User: My target is coproporphyrinogen III oxidase from Enterococcus moraviensis: MNQLFPLEKNNEMKGIYLALEHEFALFKSEKEIVFNKESRKSMIRIDDYFIIYTMDTLMWIPSYWENLEQKKMGINYYGTTLFNEEGTKKLLQLIVSWQQVFNNSPEKFDLSTEFIAEDGVFYKEKVEKKVLLSKLNNLENLCREALEQEMLLVHFGV

The starting design is this 64-residue minibinder: SVEAVVRDMRKIMRGNNIEKARELLQQIKDGKFPLTDEQRENLIRQLTRFIEEMEALLAAEAAQ

In silico complex, binder last:
């Protein structure tokens, strides 16, 4: 029926798993926050599995949800998160720490992420070390730029 | 709920099921789920990107 892409046969052989992504960008102010096709071209993308895997640590970071009136902690998973100077500094430290953790990994490994209640097991996300570290490096650089340029760091969720 | 939709999206994406992705995308556009405008826009974006990338991969394979 729906066999245009050989789902059952070639998933792992082709090594291509497109998944949910979180996007991060810098804006000079809340009024300038925009999420469209053009602004997405310059955004940094972080895979959803990383956000899920590290969620408890992300909840330590002070943030604002949707606008600068709603001070919260952590990531607004289904919406927009704004980080001011305080939050960006703490996020930067956290991302650098996760880079150090993953520097210890094999070149390819599994992460246990979502618990699949129907099967009673954790989903095993297949990770390539170099790809993950490259994306975390991009987020680190974005955090540093936000601090240097005194801009808002904005997260767009899933 | 938005959580339930996202779980379905993960299943669809993990399975590379482009036809199910198209069906879910249309259901979201049709307002079948109680989503906020921001949530709807975000999920449409994610599914559209997935479908476009899958279509590109299928086209590249056909060109071999």
């Amino acid at each position: 029926m729906n066999q245009l892409f050989p789902l059952e046969k070639n998933n792992e052989m082709k090594g291509i798993y497109l998944a949910l992504e979180h996007e991060f960008a810098l804006f000079k102010s809340e009024k300038e926050i925009v999420f469209n096709k053009e602004s997405r071209k310059s955004m940094i993308r972080i895979d959803d599995y990383f956000i899920i895997y590290t969620m408890d640590t992300l909840m330590w970071i002070p943030s604002y949800w949707e606008n600068l009136e709603q001070k919260k902690m952590g990531i607004n998973y289904y919406g927009t998160t704004l980080f001011n100077e305080e939050g960006t500094k703490k996020l930067l430290q956290l991302i650098v720490s996760w880079q150090q953790v993953f520097n210890n990994s094999p070149e390819k490994f599994d992460l246990s992420t979502e618990f699949i209640a129907e099967d009673g097991v954790f989903y095993k996300e297949k990770v390539e070390k170099k790809v993950l570290l490259s994306k975390l490096n991009n987020l680190e650089n974005l955090c540093r730029e936000a601090l240097e340029q005194e801009m808002l760091l904005v997260h767009f969720g899933v | 709920s938005v959580e339930a939709v996202v779980r379905d999206m993960r299943k669809i994406m993990r399975g590379n099921n482009i036809e199910k992705a198209r069906e879910l995308l249309q259901q979201i556009k049709d307002g079948k789920f109680p989503l906020t405008d921001e949530q709807r826009e975000n999920l449409i974006r994610q599914l559209t990107r997935f479908i476009e990338e899958m279509e590109a991969l299928l086209a590249a394979e056909a060109a071999q």

How does it sit?

Advisor: It binds in the model through its first and third helices. On the first, V2, E3 and V6 rest on target Y78, while R10 and R14 pair with target acids. On the third, R45 and R49 form salt bridges with target E23 and E21, and F50, E53 and M54 cover target L18. All structures and outcomes here are computed predictions, not measurements. Each mutant is compared with the parent, the best design so far.

User: Will R to E at position 45, L to E at 57 and E to Y at 61 let the binder engage the target more strongly?

Advisor: No, less strongly, by prediction. Binder R45 pairs with target E23 and hydrogen-bonds to the target's G157 backbone. Glutamate loses both and faces E23 with a like charge, though it finds target K37. The pose shifts. The charge reversal is a plausible cause, but it isn't tested alone.

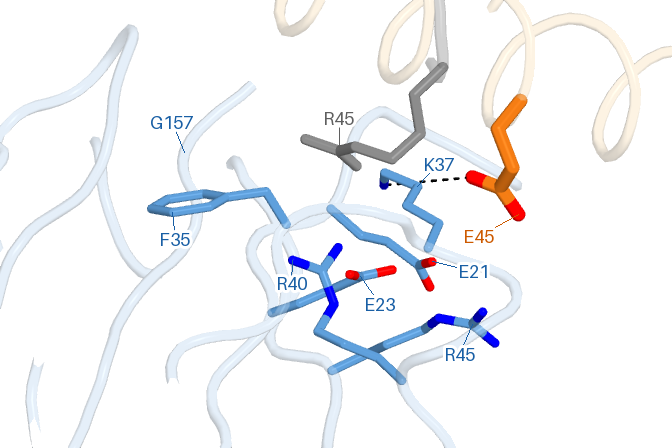
R to E at position 45 near target E23, K37 and G157, with the old side chain gray, the new one orange and target residues blue. Each close-up shows one of several predicted models, with close polar atoms joined by dashes; the discussion ignores those that don't recur across predictions.

User: Are R to K at position 14, E to G at 19 and F to Y at 50 harmful or helpful to the complex?

Advisor: Harmful, the model predicts. Binder K14 still touches target Y123 but loses arginine's salt bridge to target E114, so keeping the charge doesn't keep the pairing. Binder Y50 stays on target L18, and position 19 has no lasting contact.

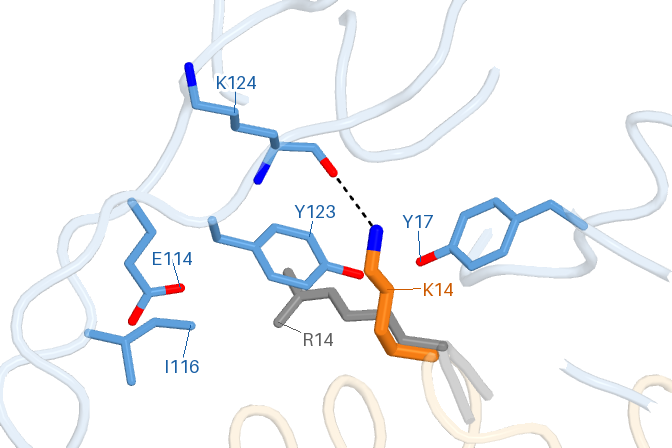
R to K at position 14, with target Y17, E114, Y123 and K124.

User: Estimate whether V to L at position 6, E to D at 38 and L to F at 58 improve, impair or maintain binding.

Advisor: They likely impair predicted binding. Leucine reaches more of the target, including L20 and V158. However, the shorter binder D38 loses a hydrogen bond to target T80 while staying near the like-charged target E66, and binder F58 leaves target F5. Those losses may outweigh the extra packing.

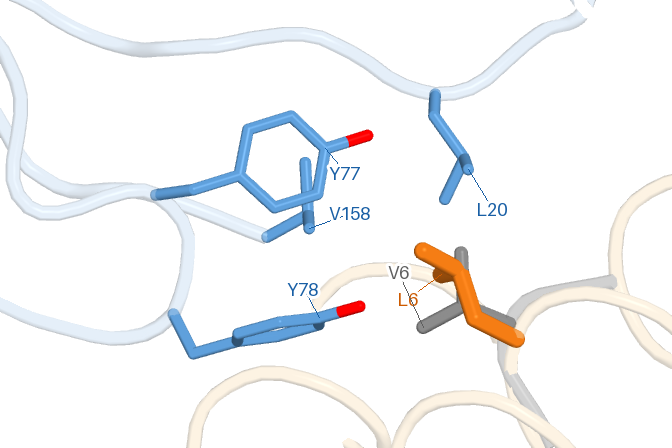
V to L at position 6, with target L20, Y77, Y78 and V158.

User: How does Q to E at position 39 alter the way the binder recognises the target?

Advisor: Predicted recognition improves, and this mutant becomes the parent. Both side chains only graze target Y78, so the contacts don't explain the gain.

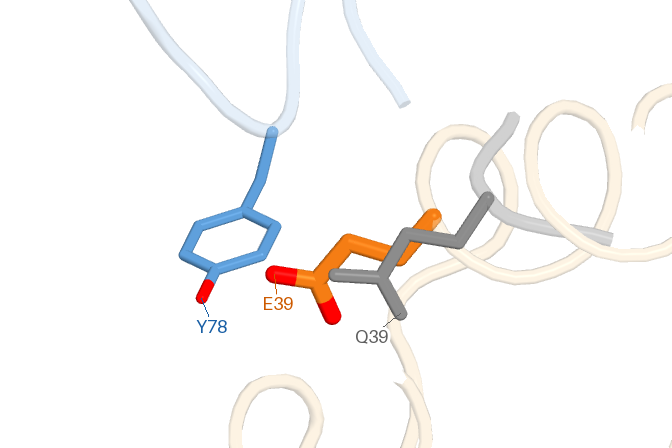
Q to E at position 39, beside target Y78.

User: Will A to G at position 21, Q to N at 46 and A to I at 56 strengthen engagement?

Advisor: Yes, stronger engagement is predicted, and all three carry forward. Binder N46 gives up target V158 but retains the contact with target L20 and the hydrogen bond to the target's E21 backbone. Binder R45 now bonds to that backbone too, perhaps because its shorter neighbour leaves room. Positions 21 and 56 lie off the interface but could still contribute.

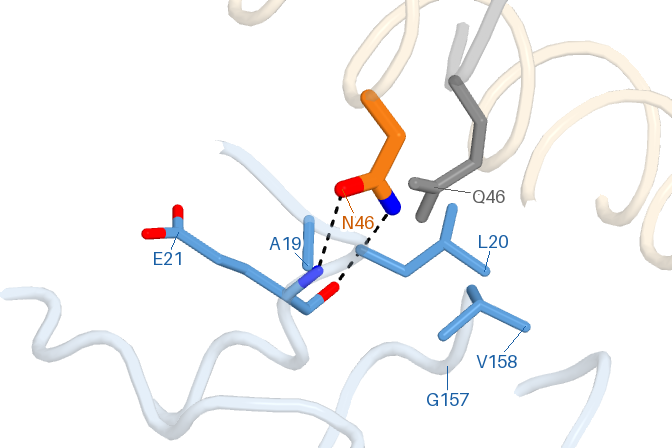
Q to N at position 46, with target L20, E21 and V158.

User: Are N to R at position 16, E to Q at 41 and E to Q at 61 harmful or helpful?

Advisor: Neither; they are predicted to be roughly neutral, so the parent stays. Binder R16 reaches from its loop to target L18, and binder Q41 meets target F35, but binder L57 comes away from target I16.

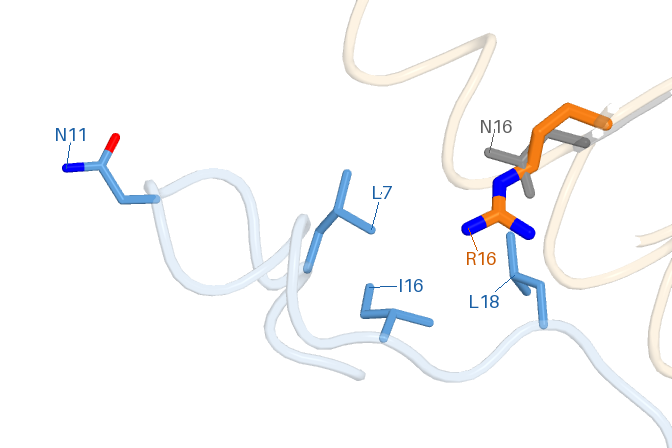
N to R at position 16, with target L7, N11, I16 and L18.

User: Estimate the effect on binding of E to I at position 3, E to M at 39 and R to K at 45.

Advisor: They likely impair it, with a large predicted loss. Binder I3 and M39 both lie against target Y78. Binder K45 keeps the salt bridge to target E23 but loses the backbone hydrogen bonds to target E21 and G157. Arginine's branched tip can bond to several partners at once, which may matter more than charge alone.

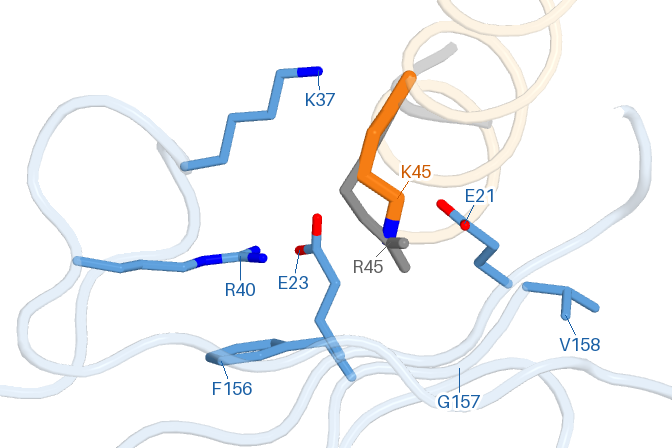
R to K at position 45, with target E21, E23, K37 and G157.

User: How do M to F at position 9, M to D at 13 and R to T at 49 alter recognition?

Advisor: Predicted recognition worsens greatly. Binder F9 reaches target L20. Binder D13 gains polar bonds, including a salt bridge to target K14, but puts a charge where methionine covers the nonpolar target A19 and L20. Binder T49 loses arginine's bonds to target E21 and A19, and binder F50 and M54 lift off target L18. Either polar mutation could be responsible.

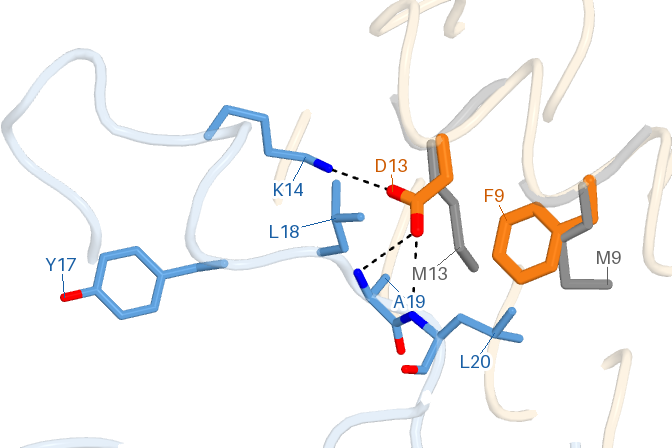
M to D at position 13 and M to F at 9, with target K14, A19 and L20.

User: Will M to V at position 9, E to S at 38 and E to Q at 41 let the binder engage more strongly?

Advisor: Yes, more strongly in the prediction, making this the new parent. Binder E38 sits near the like-charged target E66, whereas serine hydrogen-bonds to it, plausibly turning repulsion into attraction. Binder V9 settles on target L20, Q41 meets target F35, and N42 adds a backbone bond to target G79. The credit can't be divided.

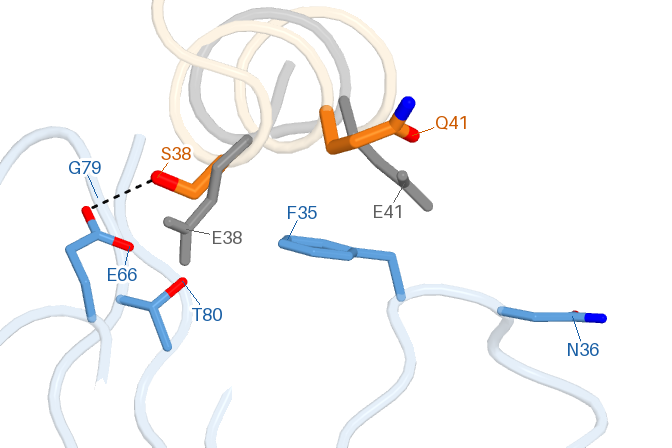
E to S at position 38 and E to Q at 41, with target F35, E66, G79 and T80.

User: Are S to V at position 38, E to I at 39 and N to V at 42 harmful or helpful?

Advisor: Harmful, by a wide predicted margin. Binder I39 stays on target Y78, but valine side chains can't hydrogen-bond. Position 38 loses its bond to target E66, position 42 loses those to the target's Y78 and G79 backbone, and the pose shifts. This patch appears to need polar partners.

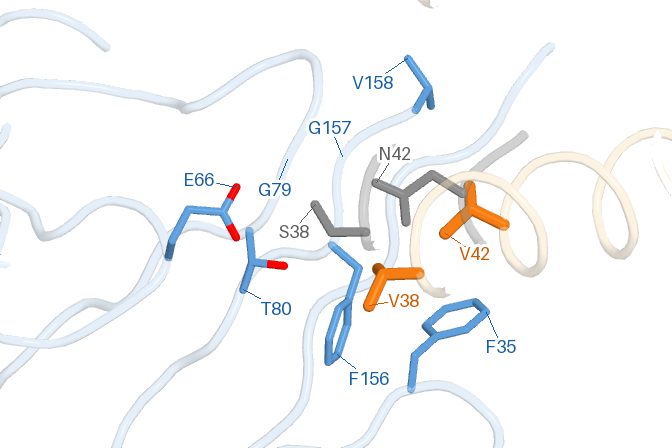
N to V at position 42 and S to V at 38, with target F35, E66, G79 and V158.

User: Estimate what L to K at position 43, R to Y at 45 and L to A at 58 do to binding.

Advisor: They likely impair it; the predicted drop is large. Binder Y45 hydrogen-bonds to target E23 but lacks arginine's salt bridge and backbone bonds. Binder K43 gains bonds to the target backbone, yet the binder moves and its N46 lets go of target E21. Losing arginine again looks costly, though other mutations accompany it.

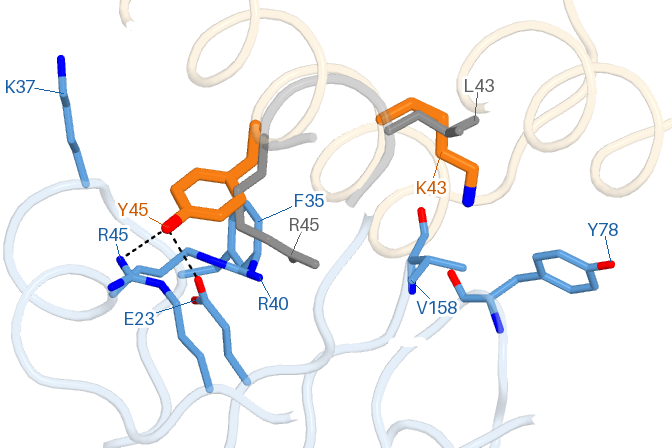
R to Y at position 45 and L to K at 43, with target E23, F35, Y78 and V158.

User: How do N to R at position 16, F to V at 33 and E to N at 53 alter recognition?

Advisor: Predicted recognition is essentially unchanged. Binder N53 trades target L18 for target I16 and a backbone bond to target Y17, while binder R16 picks up that L18. Position 33 is off the interface. The pose shifts, and the exchanges may simply cancel.

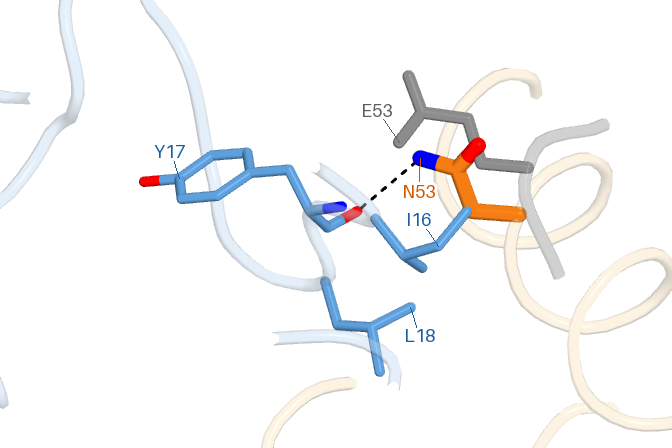
E to N at position 53, with target I16, Y17 and L18.

User: Will E to L at position 3, N to Y at 16 and E to I at 39 strengthen engagement?

Advisor: No, it is predicted to be about as strong. Binder Y16 spreads over target L7, M13 and L18 without net benefit, while binder L3 only brushes target Y78. Isoleucine at 39 is tolerated here, which points to the valines in the earlier mutant that shares it.

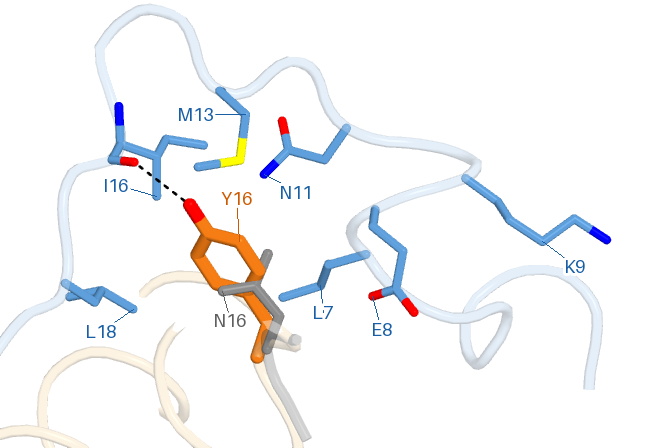
N to Y at position 16, with target L7, M13, I16 and L18.

User: Is A to K at position 60 harmful or helpful?

Advisor: Neither; the prediction is roughly neutral. Alanine and lysine both lack any lasting contact with the target.

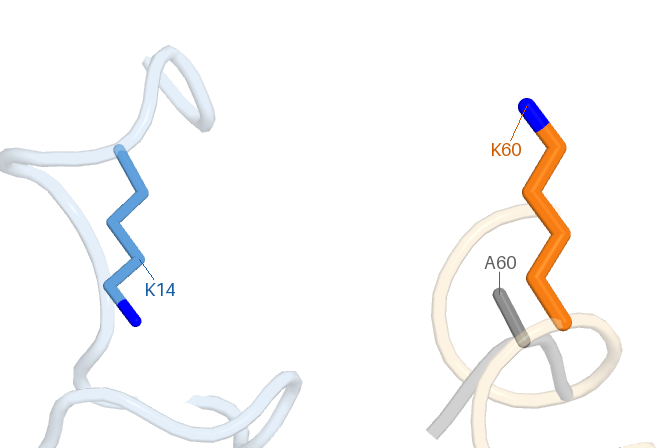
A to K at position 60, with target K14.

User: Estimate whether G to A at position 15 improves, impairs or maintains binding.

Advisor: It likely maintains predicted binding. Alanine generally suits a helix better than glycine, but neither holds on to the target here.

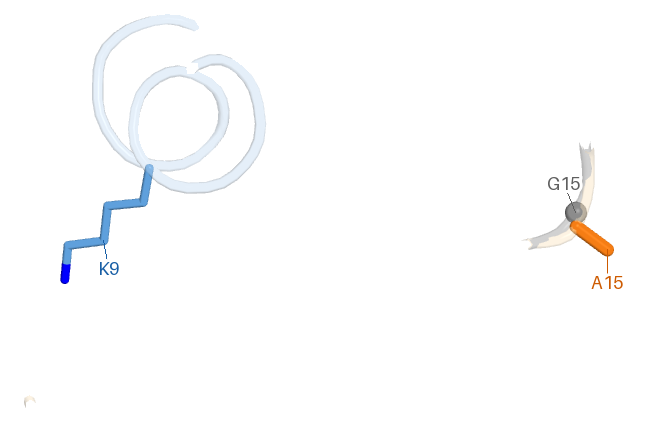
G to A at position 15, with target K9.

User: How do N to R at position 16, Q to E at 41 and E to Q at 61 alter recognition?

Advisor: Predicted recognition stays about the same, despite a shifted pose. Binder R16 again reaches target L18, and binder Q61 leaves target M13. Binder E41 touches target F35 just as glutamine does, suggesting that the amide isn't essential.

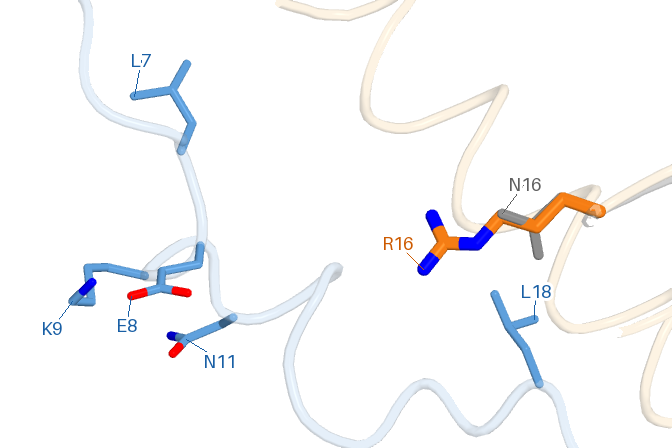
N to R at position 16, with target L7, N11 and L18.

User: Which design is best overall, and what does this target want?

Advisor: The current parent, with V9, G21, S38, E39, Q41, N46 and I56, has a confidently modelled interface and is predicted to bind far better than the start: SVEAVVRDVRKIMRGNNIEKGRELLQQIKDGKFPLTDSERQNLIRNLTRFIEEMEILLAAEAAQ

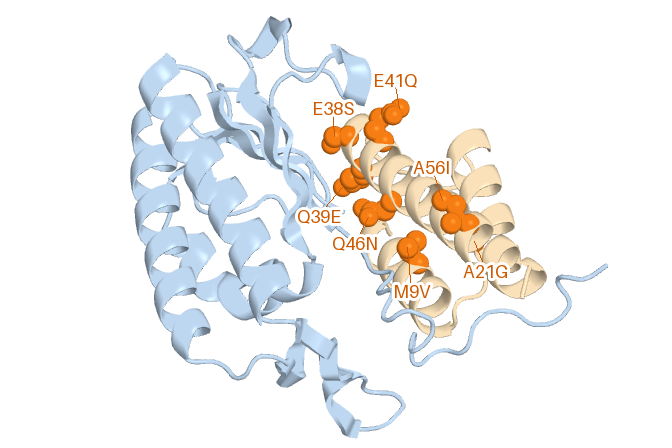
The final complex, with the target pale blue, the binder pale orange and side chains that differ from the start as orange spheres.

The predictions favor a polar network on the binder's third helix: serine at 38 for target E66, asparagine at 42 and 46 for the target backbone, and arginine at 45 and 49 for target E23 and E21. On the first helix, they favor keeping R10 and R14 against target D48 and E114.

Around these, they favor nonpolar cover: binder V2 and V6 on target Y78, V9 and M13 on target L20, and F50 and M54 on target L18. Glutamate beats glutamine at binder position 39 for no evident reason, while positions 15, 16, 41 and 60 look tolerant.

Most mutations come in groups, so individual blame is inferred. Still, the predictions argue against replacing binder R45, even with lysine, putting an acid at 38 or 13, shortening R49, or trading the hydrogen bonds at 38 and 42 for hydrophobic side chains.